Target: Host attachment protein, from unclassified Candidatus Peregrinibacteria: MHTFTGIWIDHEKAFVIKSNKVAEMTIEKLTSEVEPHHKGGHDDGEHQTIVNQNRHDERRHNQMKAFSREVMARLQDTDEIVIFGPGTAKHEFKNVLEENKALAGKIKGLESADDCTEAELKEFMKNYFHLPQD

Starting design, an antibody Fv with VH and VL each numbered sequentially from its first residue: VH: QVQLQQPGADLVRPGVSVKLSCKASGYTFDFDYANWVKQRPGQGLEWIGMILPDTGQTRLSQKFKDKATLTVDKSSSTAYMQLSSPTSEDSAVYYCARPGQQGFGLAYWGQGTLVTVSA VL: DIVLTQSPASLTVSLGQRATISCRASKSLQILSLNFLEWYQQKPGQPPKLLIYRASRLASGIPARFSGSGSRTDFTLTINPVEADDVATYYCQQTLRQPYTFGGGTKLEIK

Modelled complex:
């Protein structure tokens, strides 16, 4: 059975939307452990602040890779993938998927999207993949 | 190479149902909607409906719900549209078409079948 | 049903000029960042040919002198520069909500 998966993703969460052209869509929410971005430095500790930002950025990058692999584990039985969401997380996730040759060829699109409701996710999927509309 | 093959013409007597065919090759027939589009001479395009060959599920424009019946034969990779009780208003070119790999635009079209409903 | 209104109904331009064709929808065609509107070219005796999908994306094999723009309810097909091969009728289609309706068409002619 031909299956479609949409991944809405940012640095805090992902929605995994699965469908085939027969059954109801399912939506699974995954929550990331990626730490929030630092809001800036302080002039009294400029060197130490720069080193701390580099360590934080490296940890955030590794946390996002780990989150991306958790989301990728939900794609084992999918035939077509669309990735969407705000900001850079969707590009980071796509890069992780492309390391897997079996999944790379299944990526059908990378789309910008603001934060959205489950109803909006379902409507997006229906129109993106020509799924049944009620 | 994706191809949608349609007969070029069909001459039909009023009231005698006609079944139009669209034979597909060069893609996976079962998983893409086969769409049907009507165009009367000198007129615009009109979406009739579509069928998913995998399940036989159809979606029809309300205007055509009592006029058109969509079916498929998966073994021959052929989509069909039957026009019931044809009148002169049904004289038109009927296209089959399907979406491309990305997006919902109809990237592949048959050459169309000209249906002429005689008096 | 979503109604698509194209304007003008016909358009005459000189070779090398810009042609602009409008499609207005009775309802927004936008879901998130995507607009579900397609443009087609049709020459006499031929099936339609996909030019633009999702309002602004160039279909495979289509020259870059074709472009699409707009969002929500107002969309534009631009041909720049117009060449002799562009004599045709142009249609928009919405693919947001069934029935997937077409615009009435715009006939492009060259002086």
């Amino acid at each position: 059975m031909h299956t479609f998966t949409g991944i809405w993703i940012d640095h805090e969460k992902a929605f995994v939307i699965k469908s085939n052209k027969v059954a109801e869509m399912t939506i699974e929410k995954l929550t990331s452990e990626v730490e929030p971005h630092h809001k800036g430095g302080h002039d009294d500790g400029e060197h130490q602040t720069i080193v701390n930002q580099n360590r934080h950025d490296e940890r955030r990058h590794n946390q996002m890779k780990a989150f991306s692999r958790e989301v990728m584990a939900r794609l084992q039985d999918t035939d077509e993938i669309v990735i969407f969401g705000p900001g850079t997380a969707k590009h980071e996730f796509k890069n992780v998927l492309e390391e897997n040759k079996a999944l790379a060829g299944k990526i059908k699109g990378l789309e910008s999207a603001d934060d959205c409701t489950e109803a909006e996710l379902k409507e997006f999927m229906k129109n993106y993949f020509h799924l049944p509309q009620d | 190479q994706v191809q949608l093959q349609q007969p070029g013409a069909d001459l039909v007597r009023p009231g005698v149902s006609v079944k139009l065919s669209c034979k597909a090759s060069g893609y996976t027939f079962d998983f893409d909607y086969a769409n049907w589009v009507k165009q009367r001479p000198g007129q615009g395009l009109e979406w009739i409906g579509m069928i998913l060959p995998d399940t036989g599920q159809t979606r029809l424009s309300q205007k055509f719900k009592d006029k058109a019946t969509l079916t498929v034969d998966k073994s021959s990779s052929t989509a069909y549209m039957q026009l019931s009780s044809p009148t002169s208003e049904d004289s038109a070119v009927y296209y089959c078409a399907r979406p491309g790999q990305q997006g919902f635009g109809l990237a592949y079209w048959g050459q169309g079948t000209l249906v002429t409903v005689s008096a | 049903d979503i109604v698509l209104t194209q304007s003008p109904a016909s358009l005459t331009v000189s070779l090398g000029q810009r042609a602009t064709i409008s499609c207005r929808a009775s309802k927004s065609l936008q879901i998130l960042s995507l607009n579900f509107l397609e443009w087609y070219q049709q020459k006499p005796g031929q099936p339609p040919k996909l030019l633009i999908y999702r309002a602004s994306r160039l279909a495979s094999g289509i020259p870059a002198r074709f472009s699409g723009s707009g969002s929500r309810t107002d969309f534009t097909l631009t041909i720049n520069p117009v060449e002799a091969d562009d004599v045709a009728t142009y249609y928009c289609q919405q693919t947001l909500r069934q029935p997937y309706t077409f615009g009435g068409g715009t006939k492009l002619e060259i002086k």

Structures and outcomes alike are computed, not measured: a model's rating of the interface stands in for binding.

## Round 1: VH Phe31

What happens when CDR-H1 of VH takes the substitution phenylalanine 31 to lysine?

Prediction: It is harmless, rating about level with the starting design, which stays the current lead. Phe31 rests against the target's His2, and its backbone hydrogen-bonds to the target's Lys21. Lys31 still touches His2 but loses that backbone bond, and VH Phe104 loses its contact with the target's Asn127. The retained His2 contact may be enough to hold the rating steady.

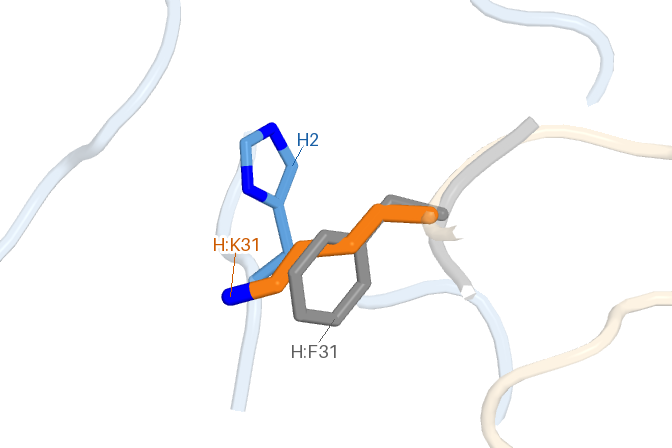
Close-up of VH phenylalanine 31 (gray) to lysine (orange), with the target's His2 in blue. Only one of the repeated predictions is pictured each time, with dashes for its possible hydrogen bonds; the text follows the consensus of the predictions, so the two can differ.

## Round 2: VH Leu52

In CDR-H2 of VH, how does leucine 52 to aspartate compare with the current lead?

Prediction: The substitution is favored by the calculation and is carried forward. Leu52 only lies against the target's Lys21, whereas Asp52 forms a salt bridge with it. Opposite charges attract, which probably explains the gain, even though the backbone bond from VH Phe31 to Lys21 is lost.

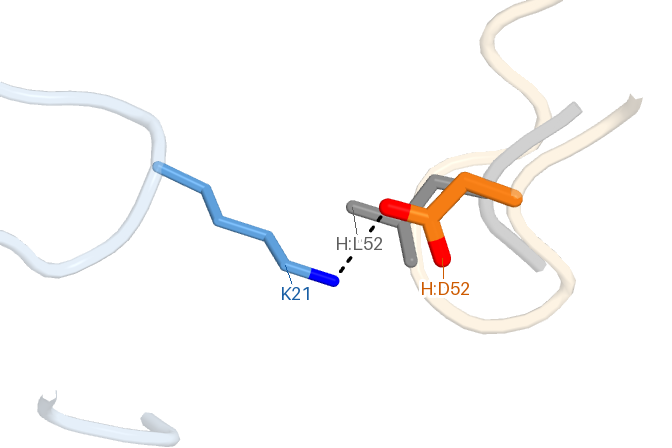
Close-up of VH leucine 52 to aspartate, with the target's Lys21.

## Round 3: VH Met50 and Asp52, VL Gln98

Three substitutions arrive together: methionine 50 to tyrosine and aspartate 52 to glutamine in CDR-H2 of VH, and glutamine 98 to histidine in CDR-L3 of VL. Do they improve the current lead?

Prediction: Together they are expected to hurt, so none is kept. Met50 touches the target's His130, but Tyr50 makes no lasting contact. Gln52 gives up the salt bridge to Lys21 and merely grazes Lys21 and Pro132. VL position 98 has only a marginal contact with the target's Gln133 before and after. Glutamine's lack of charge is a likely factor, but the three effects cannot be separated.

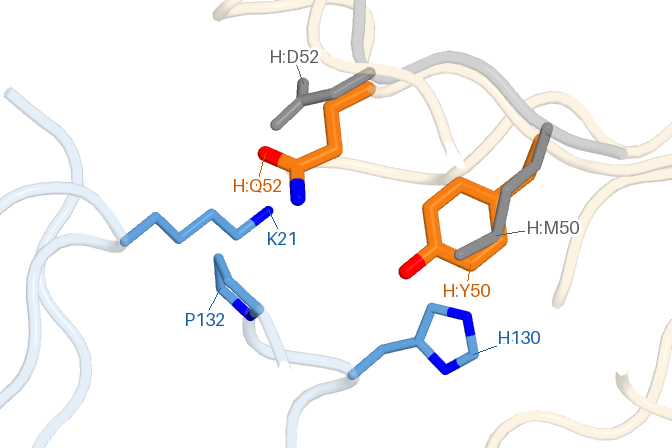
Close-up of VH aspartate 52 to glutamine and methionine 50 to tyrosine, with the target's Lys21, His130 and Pro132.

## Round 4: VH Gln57 and VL Ile31

What if glutamine 57 becomes isoleucine in CDR-H2 of VH while isoleucine 31 becomes threonine in CDR-L1 of VL?

Prediction: The modelled interaction gets stronger, and both substitutions join the current lead. VL Ile31 lies against the target's Glu123, Phe124 and Asn127; Thr31 keeps Phe124 and hydrogen-bonds to Asn127. VH Ile57 makes a light contact with Lys21 in place of Gln57's light contact with Pro132. Threonine's polar side chain plausibly suits Asn127, though the pair is not tested separately. VH Phe104 meanwhile loses contact with the target's Tyr128 and Phe129.

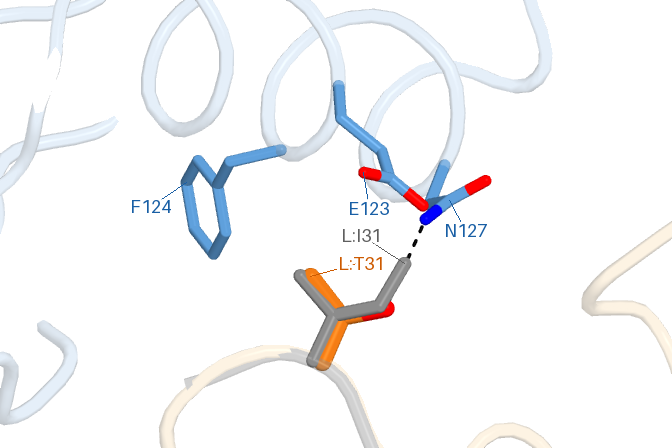
Close-up of VL isoleucine 31 to threonine, with the target's Glu123, Phe124 and Asn127.

## Round 5: VH Asp30, VL Ser33 and Leu34

Can the current lead accept aspartate 30 to threonine in CDR-H1 of VH, together with serine 33 to glutamate and leucine 34 to valine in CDR-L1 of VL?

Prediction: The trio is disfavored by the calculation and is dropped. VH position 30 has no lasting target contact either way. VL Ser33 hydrogen-bonds to the backbone of the target's Ser112; Glu33 still touches Ser112 but loses that bond and sits near the negative Asp114. VL Val34 keeps Glu111 and Phe124 but loses Tyr128, perhaps because valine is smaller than leucine. No single change can be blamed.

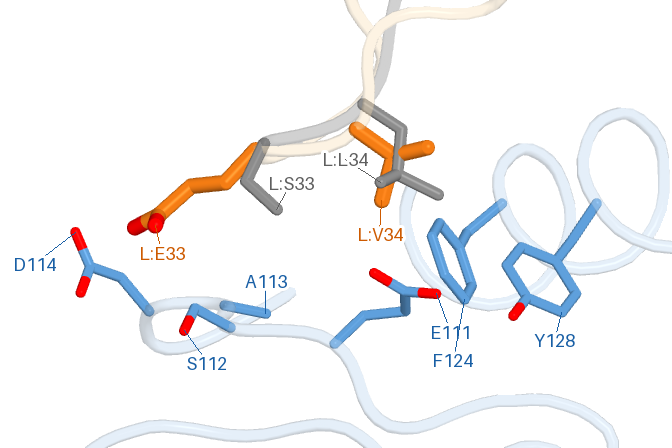
Close-up of VL leucine 34 to valine and serine 33 to glutamate, with the target's Glu111, Ser112, Ala113, Asp114, Phe124 and Tyr128.

## Round 6: VL Thr31

With nothing else altered, what does threonine 31 to leucine do in CDR-L1 of VL?

Prediction: It is harmful, and threonine stays. Thr31 touches the target's Phe124 and hydrogen-bonds to Asn127. Leu31 lies against Glu123 and Asn127 without that bond, which a leucine side chain cannot make; this is the likeliest reason for the decline. Farther off, VH Asp54 loses its hydrogen bond to the backbone of the target's His2, while VH Arg59 gains one to the backbone of Gln133.

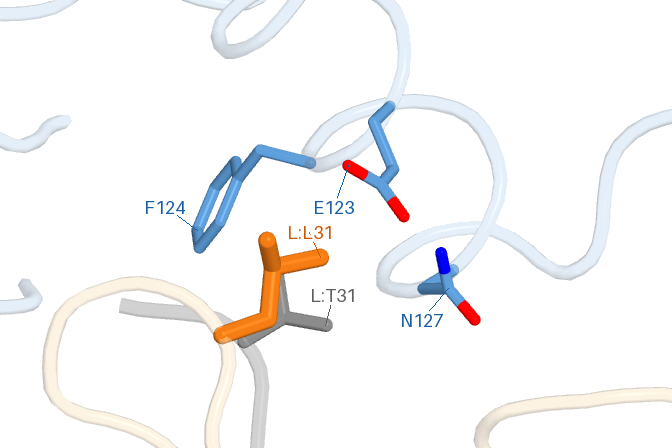
Close-up of VL threonine 31 to leucine, with the target's Glu123, Phe124 and Asn127.

## Round 7: VH Asp54, VL Thr31 and Gln98

Does threonine 31 to leucine in CDR-L1 of VL fare differently alongside glutamine 98 to leucine in CDR-L3 and aspartate 54 to glutamate in CDR-H2 of VH?

Prediction: The modelled interaction gets weaker, and the current lead is unchanged. Leu31 touches the target's Glu123, Phe124 and Asn127 but again lacks the hydrogen bond, in line with the single substitution. VL Leu98 stays against Gln133 but loses its backbone bond there. VH Glu54 touches Met1 instead of bonding to the backbone of His2. How much the changes at 54 and 98 matter remains open.

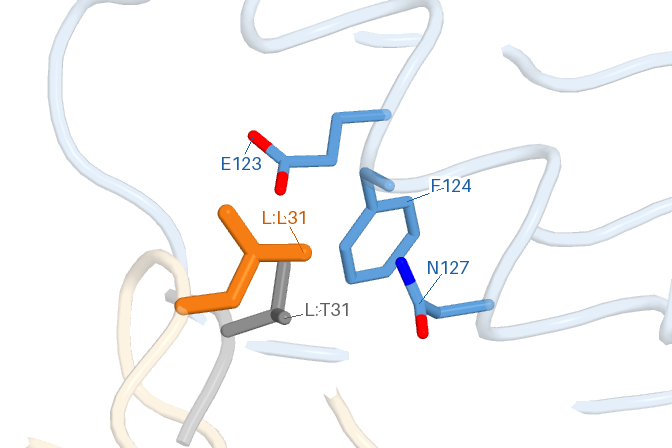
Close-up of VL threonine 31 to leucine, with the target's Glu123, Phe124 and Asn127.

## Round 8: VH Pro99, VL Ser33 and Leu96

What follows from proline 99 to isoleucine in CDR-H3 of VH, serine 33 to glutamate in CDR-L1 of VL and leucine 96 to tyrosine in CDR-L3 of VL?

Prediction: This combination is expected to help, and all three substitutions are carried forward. VH Ile99 gains a contact with the target's His130 that Pro99 lacks. VL Tyr96 still lies against Asn127, and its backbone now bonds to Asn127 as well as Gln133. VL Gln98 adds side-chain bonds to the backbone of Leu131 and Gln133. Glu33 again gives up the Ser112 bond and sits near Asp114, and VL Arg54 loses its salt bridge with Glu111. The added contacts may outweigh these losses, but no substitution can be credited alone.

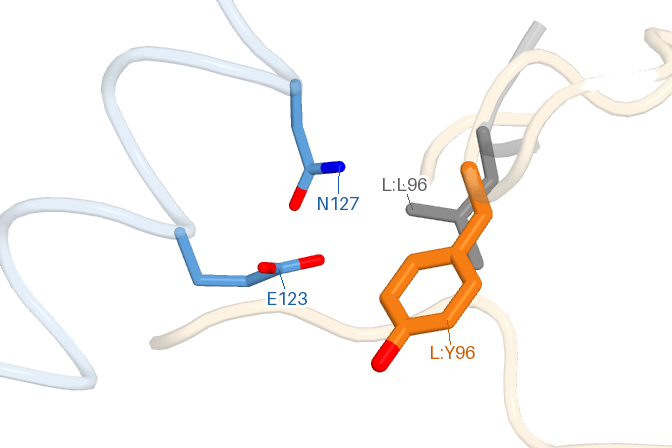
Close-up of VL leucine 96 to tyrosine, with the target's Glu123 and Asn127.

## Round 9: VH Phe31, Asp52 and Asp54

How does VH respond to phenylalanine 31 to tryptophan in CDR-H1, with aspartate 52 to tyrosine and aspartate 54 to asparagine in CDR-H2?

Prediction: Poorly; the set is predicted to be harmful and is left out. Trp31 keeps the contact with the target's His2. Tyr52 still touches Lys21 but has no salt bridge to it. Asn54 loses its salt bridge to Lys21 and its bond to the backbone of His2, keeping only a faint contact with Met1. Losing two negative charges beside a positive lysine is the probable cause, though the changes are untested singly here.

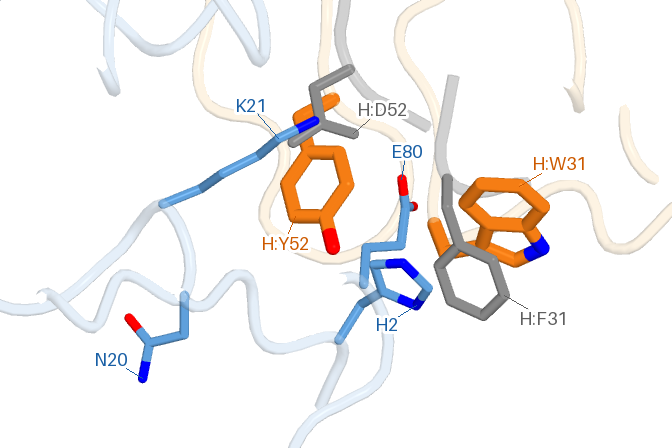
Close-up of VH phenylalanine 31 to tryptophan and aspartate 52 to tyrosine, with the target's His2, Asn20, Lys21 and Glu80.

## Round 10: VL Thr31

Now that the current lead has changed elsewhere, is threonine 31 to leucine in CDR-L1 of VL any better tolerated?

Prediction: No, the calculation disfavors it here too, and Thr31 remains. Both residues touch the target's Glu123 and Phe124, but leucine replaces the hydrogen bond to Asn127 with simple contact. That lost polar interaction again offers the simplest explanation. VL Phe36 and Tyr100 also lose their contacts with Tyr128 and His130.

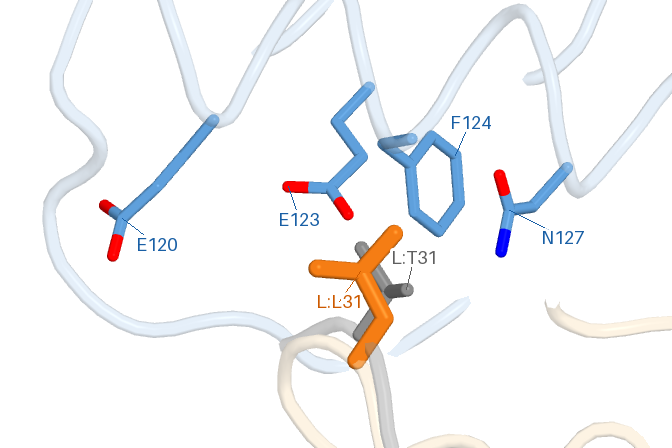
Close-up of VL threonine 31 to leucine, with the target's Glu120, Glu123, Phe124 and Asn127.

## Round 11: VH Asp54 and Gln102

Is there anything to gain from aspartate 54 to glutamate in CDR-H2 of VH plus glutamine 102 to asparagine in CDR-H3?

Prediction: The pair makes no real difference, and the current lead stands. Glu54 keeps both the salt bridge to the target's Lys21 and the bond to the backbone of His2, and also touches Met1. Asn102 adds only a faint contact with Lys108, while VL Tyr100 loses His130. The preserved negative charge at 54 probably explains the steady result.

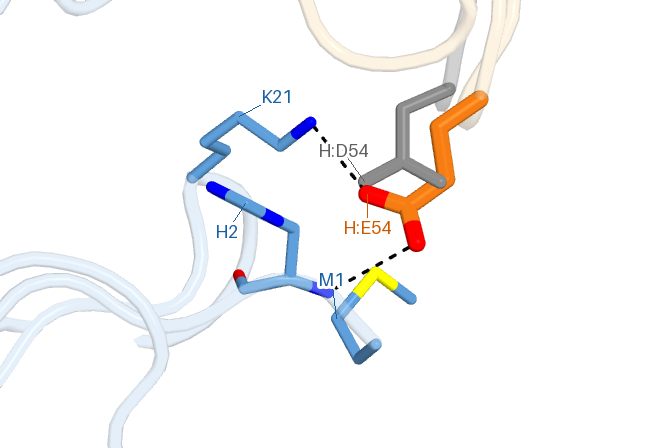
Close-up of VH aspartate 54 to glutamate, with the target's Met1, His2 and Lys21.

## Round 12: VH Thr55

Does CDR-H2 of VH benefit from threonine 55 to valine?

Prediction: It is neither helped nor hurt, so threonine stays. Thr55 touches the target's Lys21 and Val22; Val55 touches Met1 and Val22, while VH Ile57 picks up Lys21. Threonine and valine are similar in size, which may be why the swap costs so little.

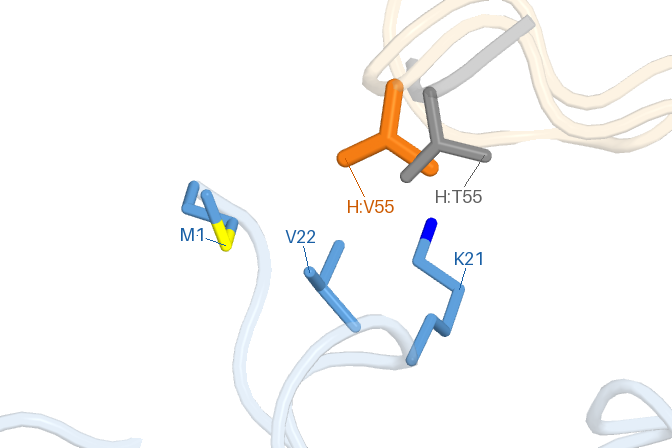
Close-up of VH threonine 55 to valine, with the target's Met1, Lys21 and Val22.

## Round 13: VH Arg59 and VL Arg54

What if two arginines go at once, arginine 59 to glutamate in CDR-H2 of VH and arginine 54 to leucine in CDR-L2 of VL?

Prediction: The rating hardly moves, and neither substitution is adopted. VH Arg59 touches the target's Pro132, bonds to the backbone of Gln133 and forms a salt bridge with Asp134; Glu59 just skims Pro132. VL Arg54 bonds to the backbone of Tyr128, while Leu54 has no lasting contact. VL Gln98 also loses its side-chain bonds. The contacts do not explain why such losses leave the result level.

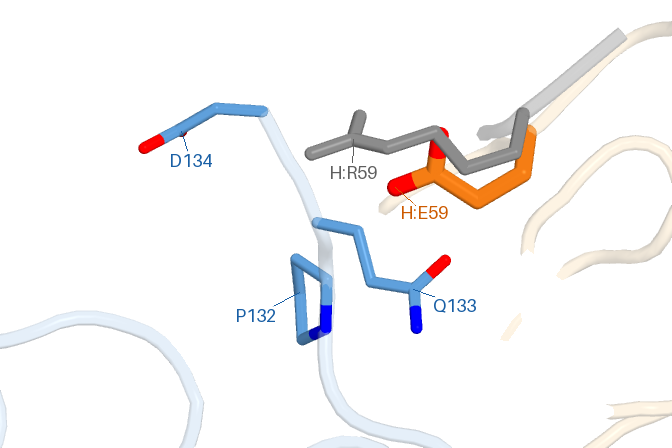
Close-up of VH arginine 59 to glutamate, with the target's Pro132, Gln133 and Asp134.

## Round 14: VH Phe31 and Asp54

Can VH carry phenylalanine 31 to aspartate in CDR-H1 together with aspartate 54 to glutamate in CDR-H2?

Prediction: Yes, harmlessly, but without improving on the current lead, which is retained. Asp31 trades contact with the target's His2 for a backbone bond to Lys21. Glu54 keeps its salt bridge to Lys21 and its bond to the backbone of His2. VH Asp30 and Tyr33 also gain bonds to Lys21, yet the rating does not rise, and the contacts do not show why.

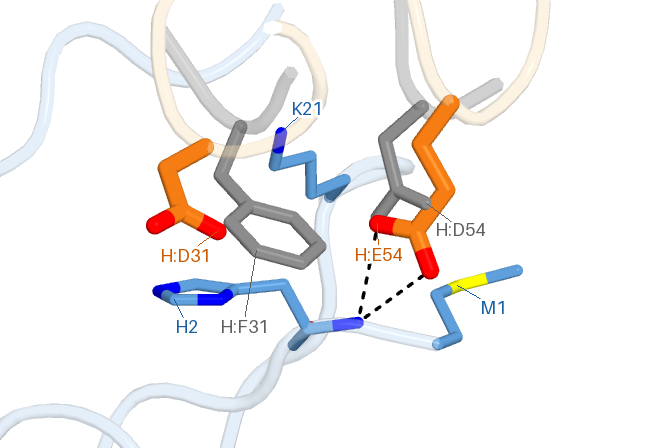
Close-up of VH aspartate 54 to glutamate and phenylalanine 31 to aspartate, with the target's Met1, His2 and Lys21.

## Round 15: VH Ala34 and Gln102

What do alanine 34 to isoleucine in CDR-H1 and glutamine 102 to asparagine in CDR-H3 do to VH?

Prediction: Nothing of note; the result is about even, and the current lead is kept. Position 34 has no lasting target contact with either residue, and Asn102 gains only a glancing one with the target's Lys108. So little change at the interface fits the flat outcome.

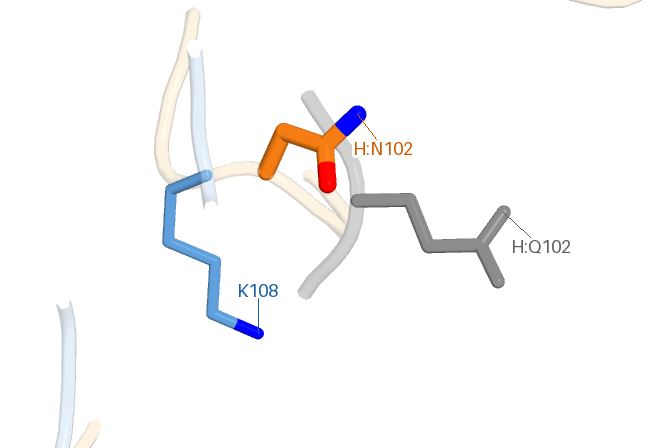
Close-up of VH glutamine 102 to asparagine, with the target's Lys108.

## Round 16: VH Asp54

Taken by itself, what is the effect of aspartate 54 to glutamate in CDR-H2 of VH?

Prediction: The substitution is harmless but brings no gain, so aspartate stays. Glu54 keeps the salt bridge to the target's Lys21 and the bond to the backbone of His2, adding contact with Met1. Both residues are negatively charged, which likely makes them interchangeable here.

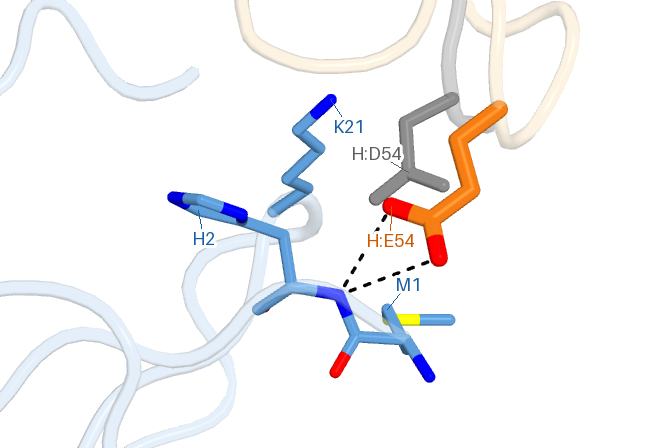
Close-up of VH aspartate 54 to glutamate, with the target's Met1, His2 and Lys21.

## Which design finishes as the lead?

The best design is the one from round 8, predicted to be far better than the start. It carries leucine 52 to aspartate, glutamine 57 to isoleucine and proline 99 to isoleucine in VH, and isoleucine 31 to threonine, serine 33 to glutamate and leucine 96 to tyrosine in VL.

Final design, VH and VL: VH: QVQLQQPGADLVRPGVSVKLSCKASGYTFDFDYANWVKQRPGQGLEWIGMIDPDTGITRLSQKFKDKATLTVDKSSSTAYMQLSSPTSEDSAVYYCARIGQQGFGLAYWGQGTLVTVSA VL: DIVLTQSPASLTVSLGQRATISCRASKSLQTLELNFLEWYQQKPGQPPKLLIYRASRLASGIPARFSGSGSRTDFTLTINPVEADDVATYYCQQTYRQPYTFGGGTKLEIK

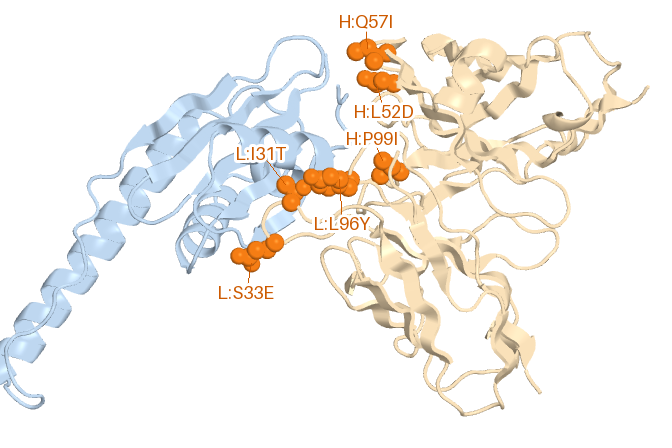
The whole final complex, with the target in pale blue, the binder in pale orange and the side chains that differ from the start as orange spheres.

## What does this target want from a binder?

The predictions favor negative charge facing the target's Lys21. At VH 52, aspartate beats leucine in a clean test, while glutamine and tyrosine appear only in sets that do worse. At VH 54, aspartate and glutamate serve equally well; asparagine belongs to a losing set.

At VL 31, they favor threonine, which can hydrogen-bond to the target's Asn127. Leucine there is the clearest thing to avoid, since it does worse alone in two different leads.

Tyrosine at VL 96 and isoleucine at VH 99 come with a gain, but only as part of a set. Glutamate at VL 33 appears in one losing and one winning set, so its own effect is unknown. Leucine at VL 34 looks worth keeping, though valine is tested only in company.

VH 31 and VH 55 seem tolerant, and the paired loss of VH Arg59 and VL Arg54 costs little. In the final model, VL Leu32 sits among the target's Phe84, Ala113, Cys116 and Phe124, while VL Arg57 and Arg97 form salt bridges with Glu111 and Glu123. No substitution tests these three, so keeping them is a sensible precaution, not a demonstrated need.